# Designing a minibinder against PurQ

The target is phosphoribosylformylglycinamidine synthase subunit PurQ.

Target sequence: MTVAVVRFGGSNCDRDAVRALAHLGVDAAVAWHDDGLPADTDGVVVPGGFSYGDYLRAGAMAAQSPVVAEVRALAADGVPVLGVCNGAQIGCEAGLAPGAFTTNASARFQCERVHLRVENATTPWTAAYSEGDVLEIPIAHGEGRFEIDDDAYADLVADDRVLFRYCNADGEVTEAANPNGSTGAVAGVTGDRDHVAVMMPHPERATLPALGATDGQGILGAFA

Starting binder sequence: QDYDDSLDDFLDEMFYRFQQMKNMSPEDREIVFDYYSDLADEIFEEYGLDPDDPDYRDIIDLLRSARRFIDYDDDETFDFRFDRFRRRR

In silico complex, binder last:
């Protein structure tokens, strides 16, 4: 299996994803957005962590790029796709997942470790956990607030499409534990089929033991 | 208001993780360095920090100390303790 890690702009955030996948024994290669995806792509990560100027503002423009059209085609063919942070925003803009990610309720950039409760343990992204498990995974975002209207949110819940919610260390979903004001404290959701997911926290930054956390291993293990 | 708390937590985590480099392989040291260097770049952009900001200086001083330790295996660099000009709260 070869996983393509899509790169936009001049950040090194794709490096976290490649290193995390390699640690799990998954062959991963960076795919520069202008070069398109390799023909033998068996999985896709759209990473986040763009730190340069206009990239957050240009997320909708990235969603219209030829490489994202290739990602959508692979997703339609059943290839697993994970959008992380800015990649989650791109995934929503491209129609891979419902809702949108907007400016944090605080209007501030937030860089911290948070707790996530596993809401559905039957997906490829969550099969390594049990429902109700509490994961500790870092966030780093200024536009991490998941927004979706009430009816569509109810559909997500009814269809078991919520993967993770922000919670406290005891697994309680509270307003205080919601770092960014996300609807329903939602931190991650599936697309129409569960081989496609988007999430705001960074599992690739919680995979290598040297970084002090390993709870992201089960999420990225979907590609193994 | 709470973004100051996030920077304090980031600097504390960075300092702690860099201190652990003494017990890491060369590969793990580079991984840890790259992670915090990349995050620092994002923080500089998002917070609009410039070289005159004390938090910018603290982050840069920690990165420089870690880089010297990695390149020269200089334990004195990692015994360096930075003082934040303002206490965490």
């Amino acid at each position: 299996m070869t996983v393509a890690v899509v790169r936009f702009g001049g950040s090194n955030c794709d490096r976290d994803a490649v290193r995390a996948l390699a640690h799990l024994g998954v062959d991963a290669a960076v795919a520069w957005h202008d070069d398109g995806l390799p023909a033998d792509t068996d999985g896709v990560v759209v990473p986040g962590g763009f730190s340069y100027g206009d990239y957050l503002r240009a997320g909708a423009m990235a969603a219209q790029s030829p490489v994202v059209a290739e990602v959508r085609a692979l997703a339609a063919d059943g290839v697993p796709v994970l959008g992380v942070c800015n990649g989650a925003q791109i995934g929503c803009e491209a129609g891979l997942a419902p809702g949108a990610f907007t400016t944090n309720a605080s209007a501030r950039f937030q860089c911290e470790r948070v707790h996530l409760r596993v809401e559905n343990a039957t997906t490829p992204w969550t099969a390594a956990y049990s429902e109700g498990d509490v994961l500790e995974i870092p966030i780093a975002h200024g536009e991490g607030r998941f927004e979706i209207d009430d009816d569509a949110y109810a559909d997500l819940v009814a269809d078991d499409r919520v993967l993770f919610r922000y919670c406290n260390a005891d697994g309680e979903v509270t307003e205080a534990a919601n770092p960014n004001g996300s609807t329903g404290a939602v931190a991650g959701v599936t697309g129409d089929r569960d081989h496609v997911a988007v999430m705001m926290p960074h599992p690739e930054r919680a995979t290598l033991p040297a970084l002090g956390a390993t709870d992201g291993q089960g999420i990225l293990g979907a590609f193994a | 208001q709470d973004y100051d708390d996030s920077l304090d937590d980031f600097l504390d985590e960075m300092f702690y993780r860099f201190q652990q480099m003494k017990n890491m392989s060369p590969e793990d040291r580079e991984i840890v360095f790259d992670y915090y260097s990349d995050l620092a770049d994002e923080i500089f952009e998002e917070y609009g920090l410039d070289p005159d900001d004390p938090d910018y200086r603290d982050i840069i001083d920690l990165l420089r100390s870690a880089r010297r330790f990695i390149d020269y295996d200089d334990d004195e660099t990692f015994d360096f303790r930075f003082d934040r000009f303002r206490r965490r709260r």

All structures and binding effects described here are computed, and none has been measured.

## The binder's N-terminal loop and two contact helices

Is the binder edit Q1->D/E42->N predicted to enhance affinity, reduce it or leave it unchanged? To reduce it, so the starting sequence remains the working design. Q1, in the opening loop, grazes target R108, while D1 makes no lasting contact. On helix 2, E42 rests against target G49, but the shorter N42 only brushes it and nearby residues. Binder I43 gains target F109, while binder I31 loses target L208 and L211. That lost hydrophobic packing may matter, though neither edit is tested alone.

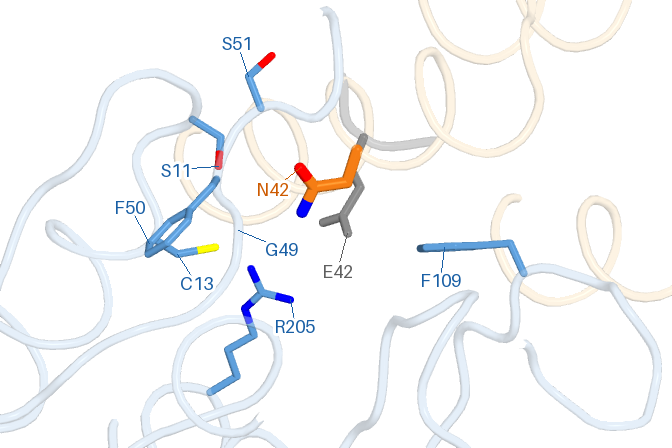
E42->N near target G49, F50 and R205, with the old side chain in gray, the new one in orange and target residues in blue. The close-ups each come from a single predicted structure, whose polar contacts are dashed; only those that persist from model to model count as bonds in the text.

If R17->P/E42->L were made, would predicted binding suffer? No, it would hold steady, and the working design stays. Proline on helix 1 removes R17's positive charge from beside target R113 and makes no stable contact. L42 keeps target G49 and adds F109, a natural partner for leucine. Binder D9 gains a salt bridge to target R108, while binder D34 loses packing against target R19. Gains and losses may cancel.

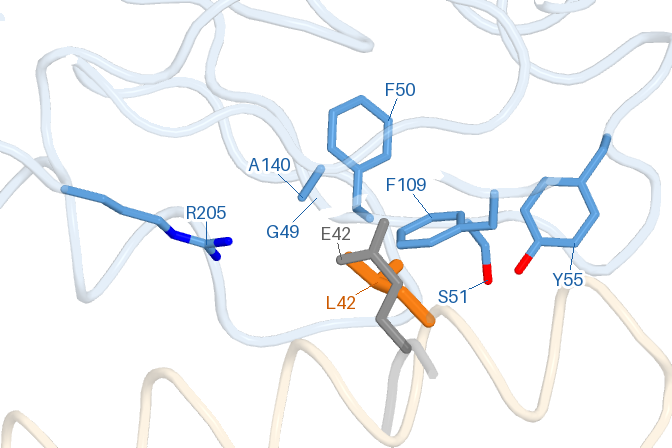
E42->L among target G49, F109 and A140.

Is the binder predicted to bind better with D2->Q? No, about the same, and the edit is dropped. Neither side chain holds on to the target from this loop position, which probably explains the tolerance.

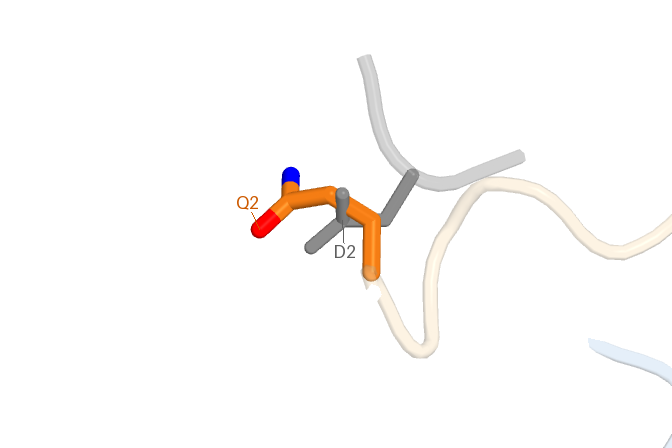
D2->Q, with no target residue near enough to draw.

How should E30->S be categorised for predicted affinity? As neutral, leaving the working design unchanged. On helix 2, glutamate and serine alike only skim target R19, so the negative charge seems dispensable. New packing of binder I43 against target F109 and C111 brings no clear benefit.

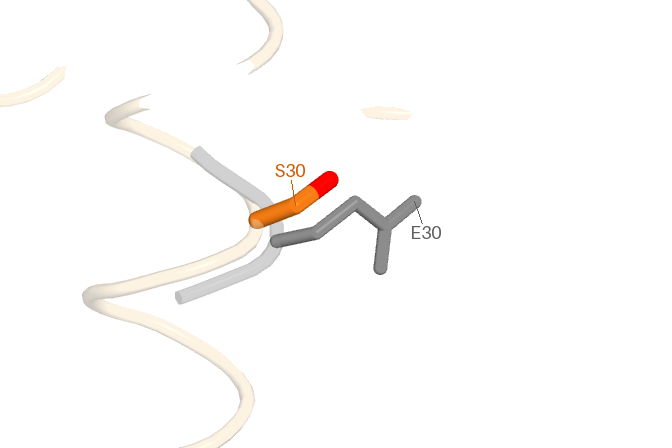
E30->S, with no target residue within drawing range.

Would E42->D/E46->D hurt modelled binding? Yes, and the pair is discarded. Both helix 2 edits keep the charge and shorten the side chain by one carbon. D46 still lies against target F109, but D42 gives up target G49 and only grazes R205. Together with the N42 trial, this suggests that a short polar residue at 42 lacks reach, although each comes with a second edit.

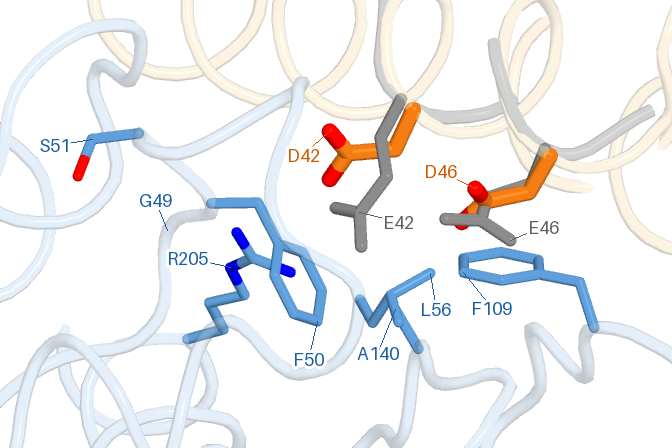
E42->D and E46->D near target G49, F109 and R205.

## The middle of helix 2

Does the binder bind better with F10->M/I31->F, according to the prediction? No, far worse, so neither is kept. F10, on helix 1, lightly touches target C111, and M10 has no regular partner. F31 keeps the isoleucine's contacts with target R19, L208 and L211 and adds A20. However, binder D28 loses target A210, and binder D34 loses packing on target R19. The larger ring may push its neighbours away, or losing F10 may disturb the binder's own fold; the trial cannot separate these possibilities.

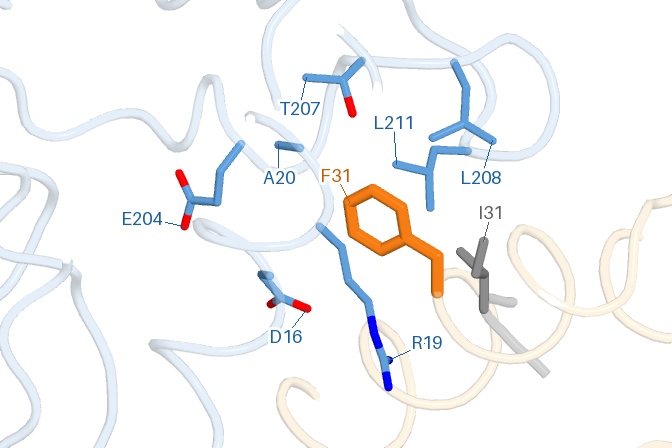
I31->F beside target R19, A20, L208 and L211.

Is Y35->H expected to enhance affinity, reduce it or be neutral? To enhance it, and H35 enters the working design. Y35 lies against target R205 and L211. Histidine keeps both contacts and also packs against and hydrogen-bonds to target D16. A compact ring with a hydrogen-bond donor appears well suited to this mix of acidic and hydrophobic neighbours. Binder D38 also escapes a close approach to the like-charged target D16 and meets N12, while binder R17 and I43 gain target L211 and F109, respectively.

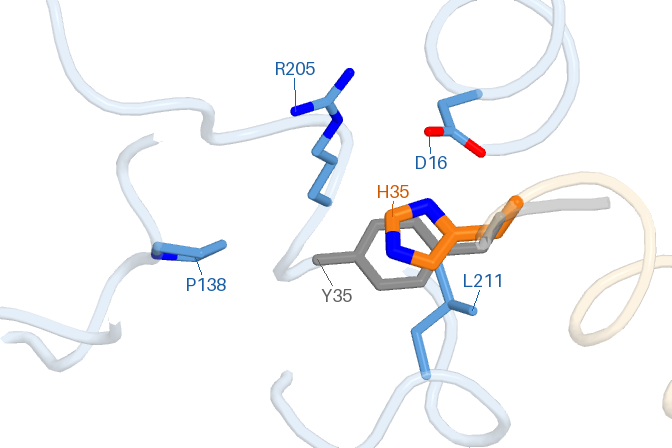
Y35->H among target D16, R205 and L211.

## Helix 1 opposite target R113 and L211

If R17->N were made, would computed binding suffer? Yes, it would, and R17 stays. Although the arginine is near the positive target R113, in the working design it also leans on target L211. N17 makes no lasting contact, and the salt bridge from binder E13 to target R113 disappears. These losses seem to outweigh any relief from repulsion. The earlier tolerance of P17 came with another edit, in a design where R17 lacked the L211 contact.

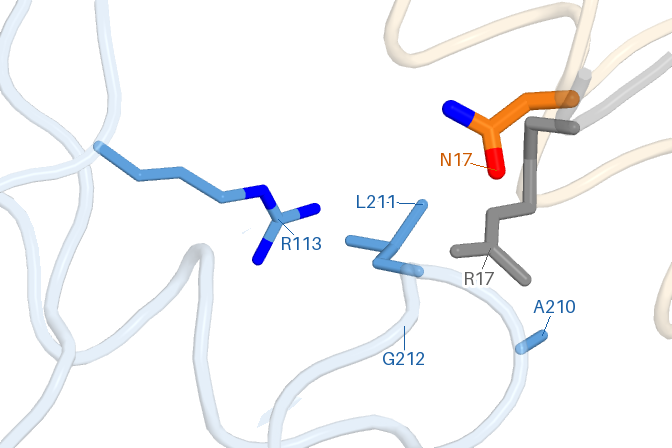
R17->N near target R113, A210 and L211.

Is predicted binding better with Y3->L/R17->N? No, worse, and the working design stands. Loop residue Y3 only brushes target R108 here, and L3 has no steady contact. N17 again loses target L211, and binder E13 again loses its salt bridge. Since R17->N alone is already unfavourable, the trial says little about leucine beyond its failure to compensate.

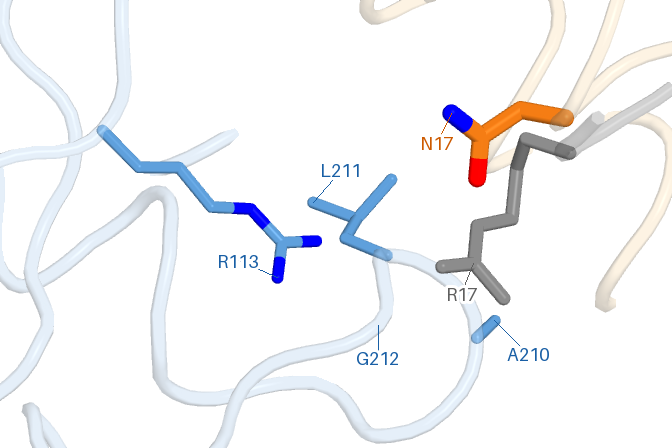
R17->N facing target R113, L211 and G212.

Which way does R17->L/I31->R move predicted affinity, if at all? Sharply down, and the pair is dropped. The variant cannot be placed reliably on the target, so its contacts are unknown. Both replaced residues pack against target L211, and I31 also meets target R19. Arginine at 31 would bring a positive charge next to R19 and a hydrophobic surface, a plausible mismatch, but L17 may contribute too.

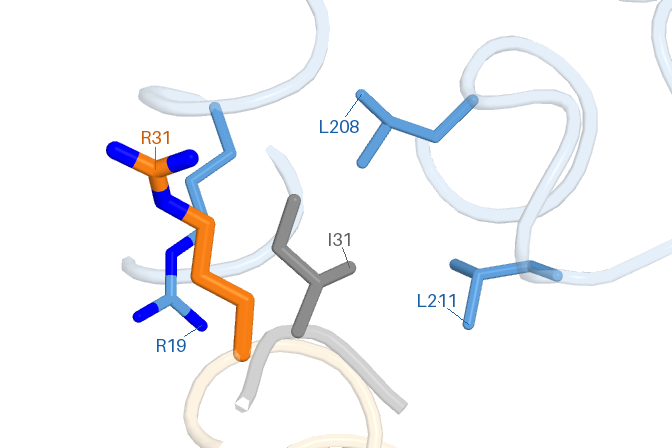
I31->R near target R19, L208 and L211, with the variant overlaid on the earlier design's pose.

Would R17->E/E30->N weaken modelled binding? Yes, greatly, so neither edit carries forward. Glutamate might seem a good partner for target R113, but E17 forms no salt bridge and merely grazes R113 and L211. N30 skims target R19, as E30 does. The earlier tolerance of S30 makes position 17 the likelier cause, though the contacts do not explain so large a drop.

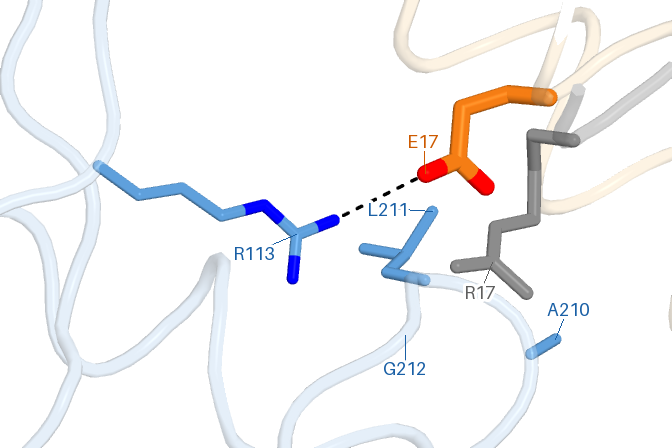
R17->E opposite target R113 and L211.

## The far end of helix 2 and the start of the chain

Is the binder expected to bind better with E45->R? No, about the same, and E45 is retained. This helix 2 glutamate rests on target S51. Arginine keeps that contact and adds a hydrogen bond to it. The bond may be worth little if water can satisfy the same groups.

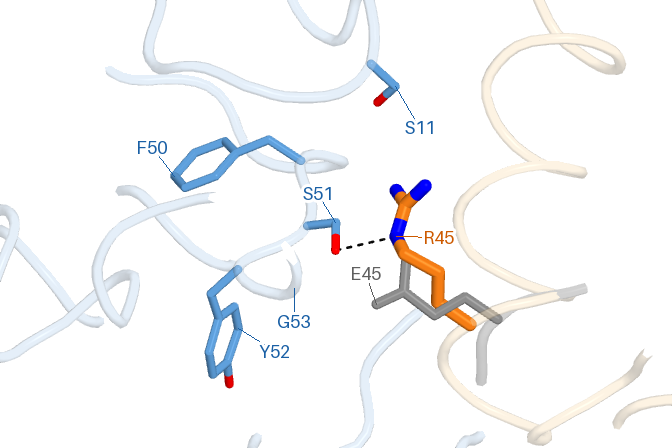
E45->R beside target F50, S51 and Y52.

Does D2->N/E45->R count as enhancing, reducing or neutral for computed affinity? Neutral, so the working design stays. N2 loses the aspartate's faint contact with target R108, and R45 lies against target F50 instead of S51. Its changing partners suggest that the arginine has no strongly preferred seat.

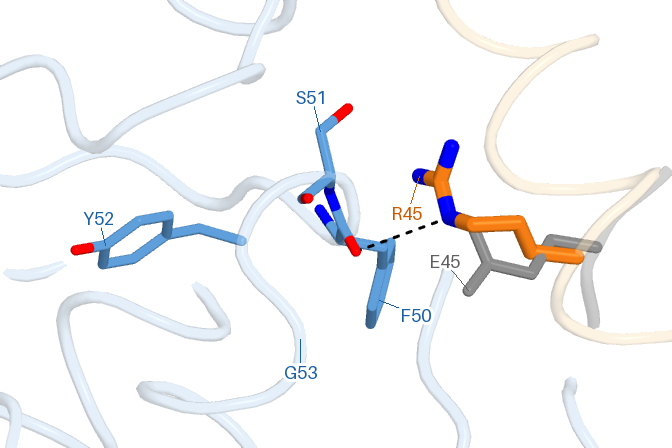
E45->R near target F50, S51 and G53.

If D9->Y/E42->Q were made, would predicted binding suffer? No, it would improve, and both edits join the working design. D9, on helix 1, has no stable target contact, whereas the tyrosine packs against target C111 and E112. Q42 keeps the contact that E42 now makes with target F109 and adds hydrogen bonds to target N12 and the backbone of A140. Glutamine has glutamate's reach, but its amide can donate hydrogen bonds as well as accept them, which may suit this spot. Binder S6 gains target C111, while binder Y47 loses its hydrogen bond to the target F109 backbone. Neither edit can be credited alone.

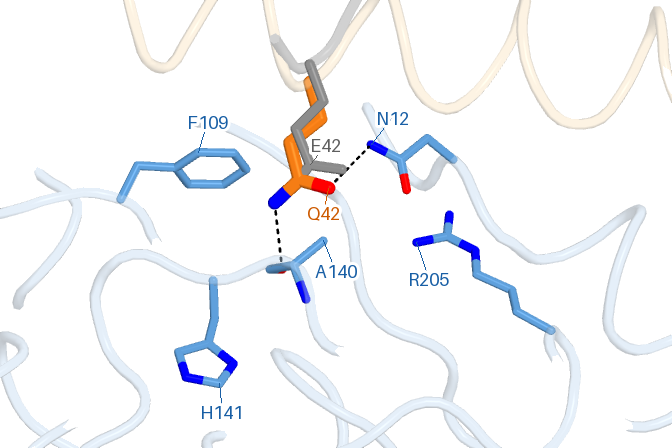
E42->Q among target N12, F109 and A140.

Does modelled binding get better with D2->Q/E45->R? No, it is much the same, and the pair is set aside. Q2 gives up a glancing contact with target R108. R45 settles against target S51, where E45 only brushes S51 and Y52. Both positions still appear peripheral.

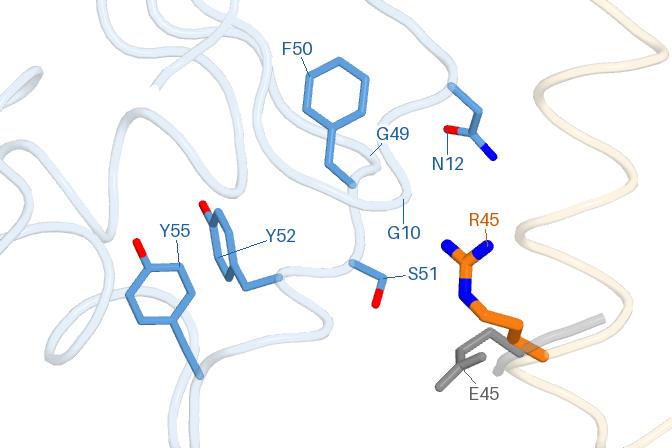
E45->R near target F50, S51 and Y52.

In this working design, is E45->R alone predicted to raise affinity, lower it or leave it level? To leave it level, so E45 remains. Arginine only skims target S51, and binder Y3 loses its packing on target R108. Reversing the charge at 45 again seems to matter little.

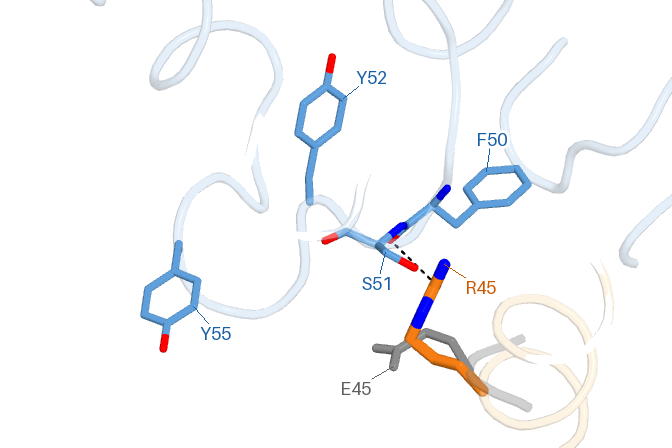
E45->R alongside target S51, Y52 and Y55.

Would computed binding suffer with E13->Y? Yes, it would, and E13 is kept. This helix 1 glutamate forms a salt bridge with target R113. Tyrosine packs against R113 and hydrogen-bonds to it, but offers no opposite charge. Binder R17 gains a hydrogen bond to the target A210 backbone and no longer crowds R113, while binder Y3 loses target R108. The net loss suggests that the ion pair is worth more than these replacements.

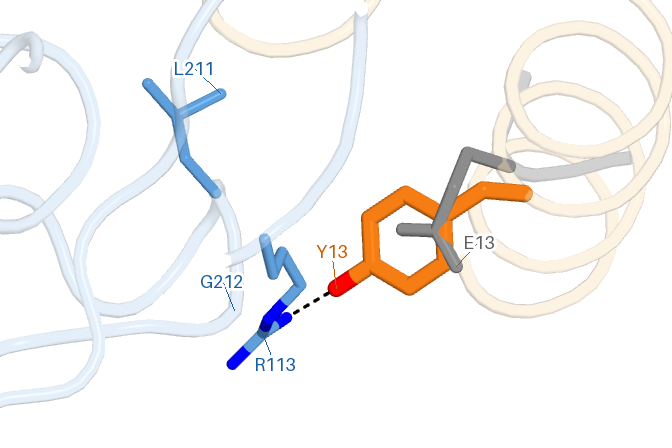
E13->Y next to target R113, L211 and G212.

## The interface as a whole

The best design carries D9->Y/Y35->H/E42->Q. It is predicted to bind far better than the starting binder, with a confidently modelled interface.

Final binder sequence: QDYDDSLDYFLDEMFYRFQQMKNMSPEDREIVFDHYSDLADQIFEEYGLDPDDPDYRDIIDLLRSARRFIDYDDDETFDFRFDRFRRRR

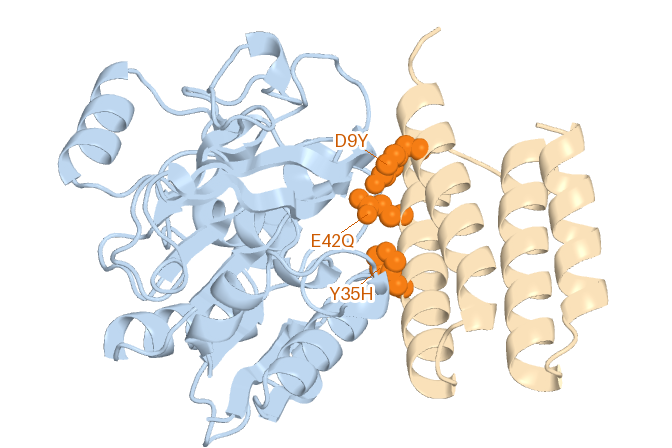
The final complex, with the target in pale blue, the binder in pale orange and the side chains that differ from the start as orange spheres.

The predictions favor a binder whose second helix matches a mixed surface. Binder H35 supplies a compact hydrogen-bonding ring between target D16, R205 and L211. Binder I31 offers medium-sized hydrophobic packing against target R19, L208 and L211. The acidic binder residues D34 and D38 pair with target R15, and D34 with R19 too, though neither is varied. Binder Q42 reaches target N12 and A140, and joins I43, E46 and Y47 around target F109.

On the first helix, the predictions favor an acid at 13 for target R113 and a long arginine at 17 against target L211. Aromatic Y9, covering target C111 and E112, is favored in combination with Q42. Binder positions 2 and 45 tolerate the changes tried, as does 30 with serine.

The predictions argue against trading away the E13 salt bridge, or replacing R17 just to remove a like charge. With less certainty, because the edits come in pairs, they also discourage short polar residues at 42 and bulky or positive ones at 31.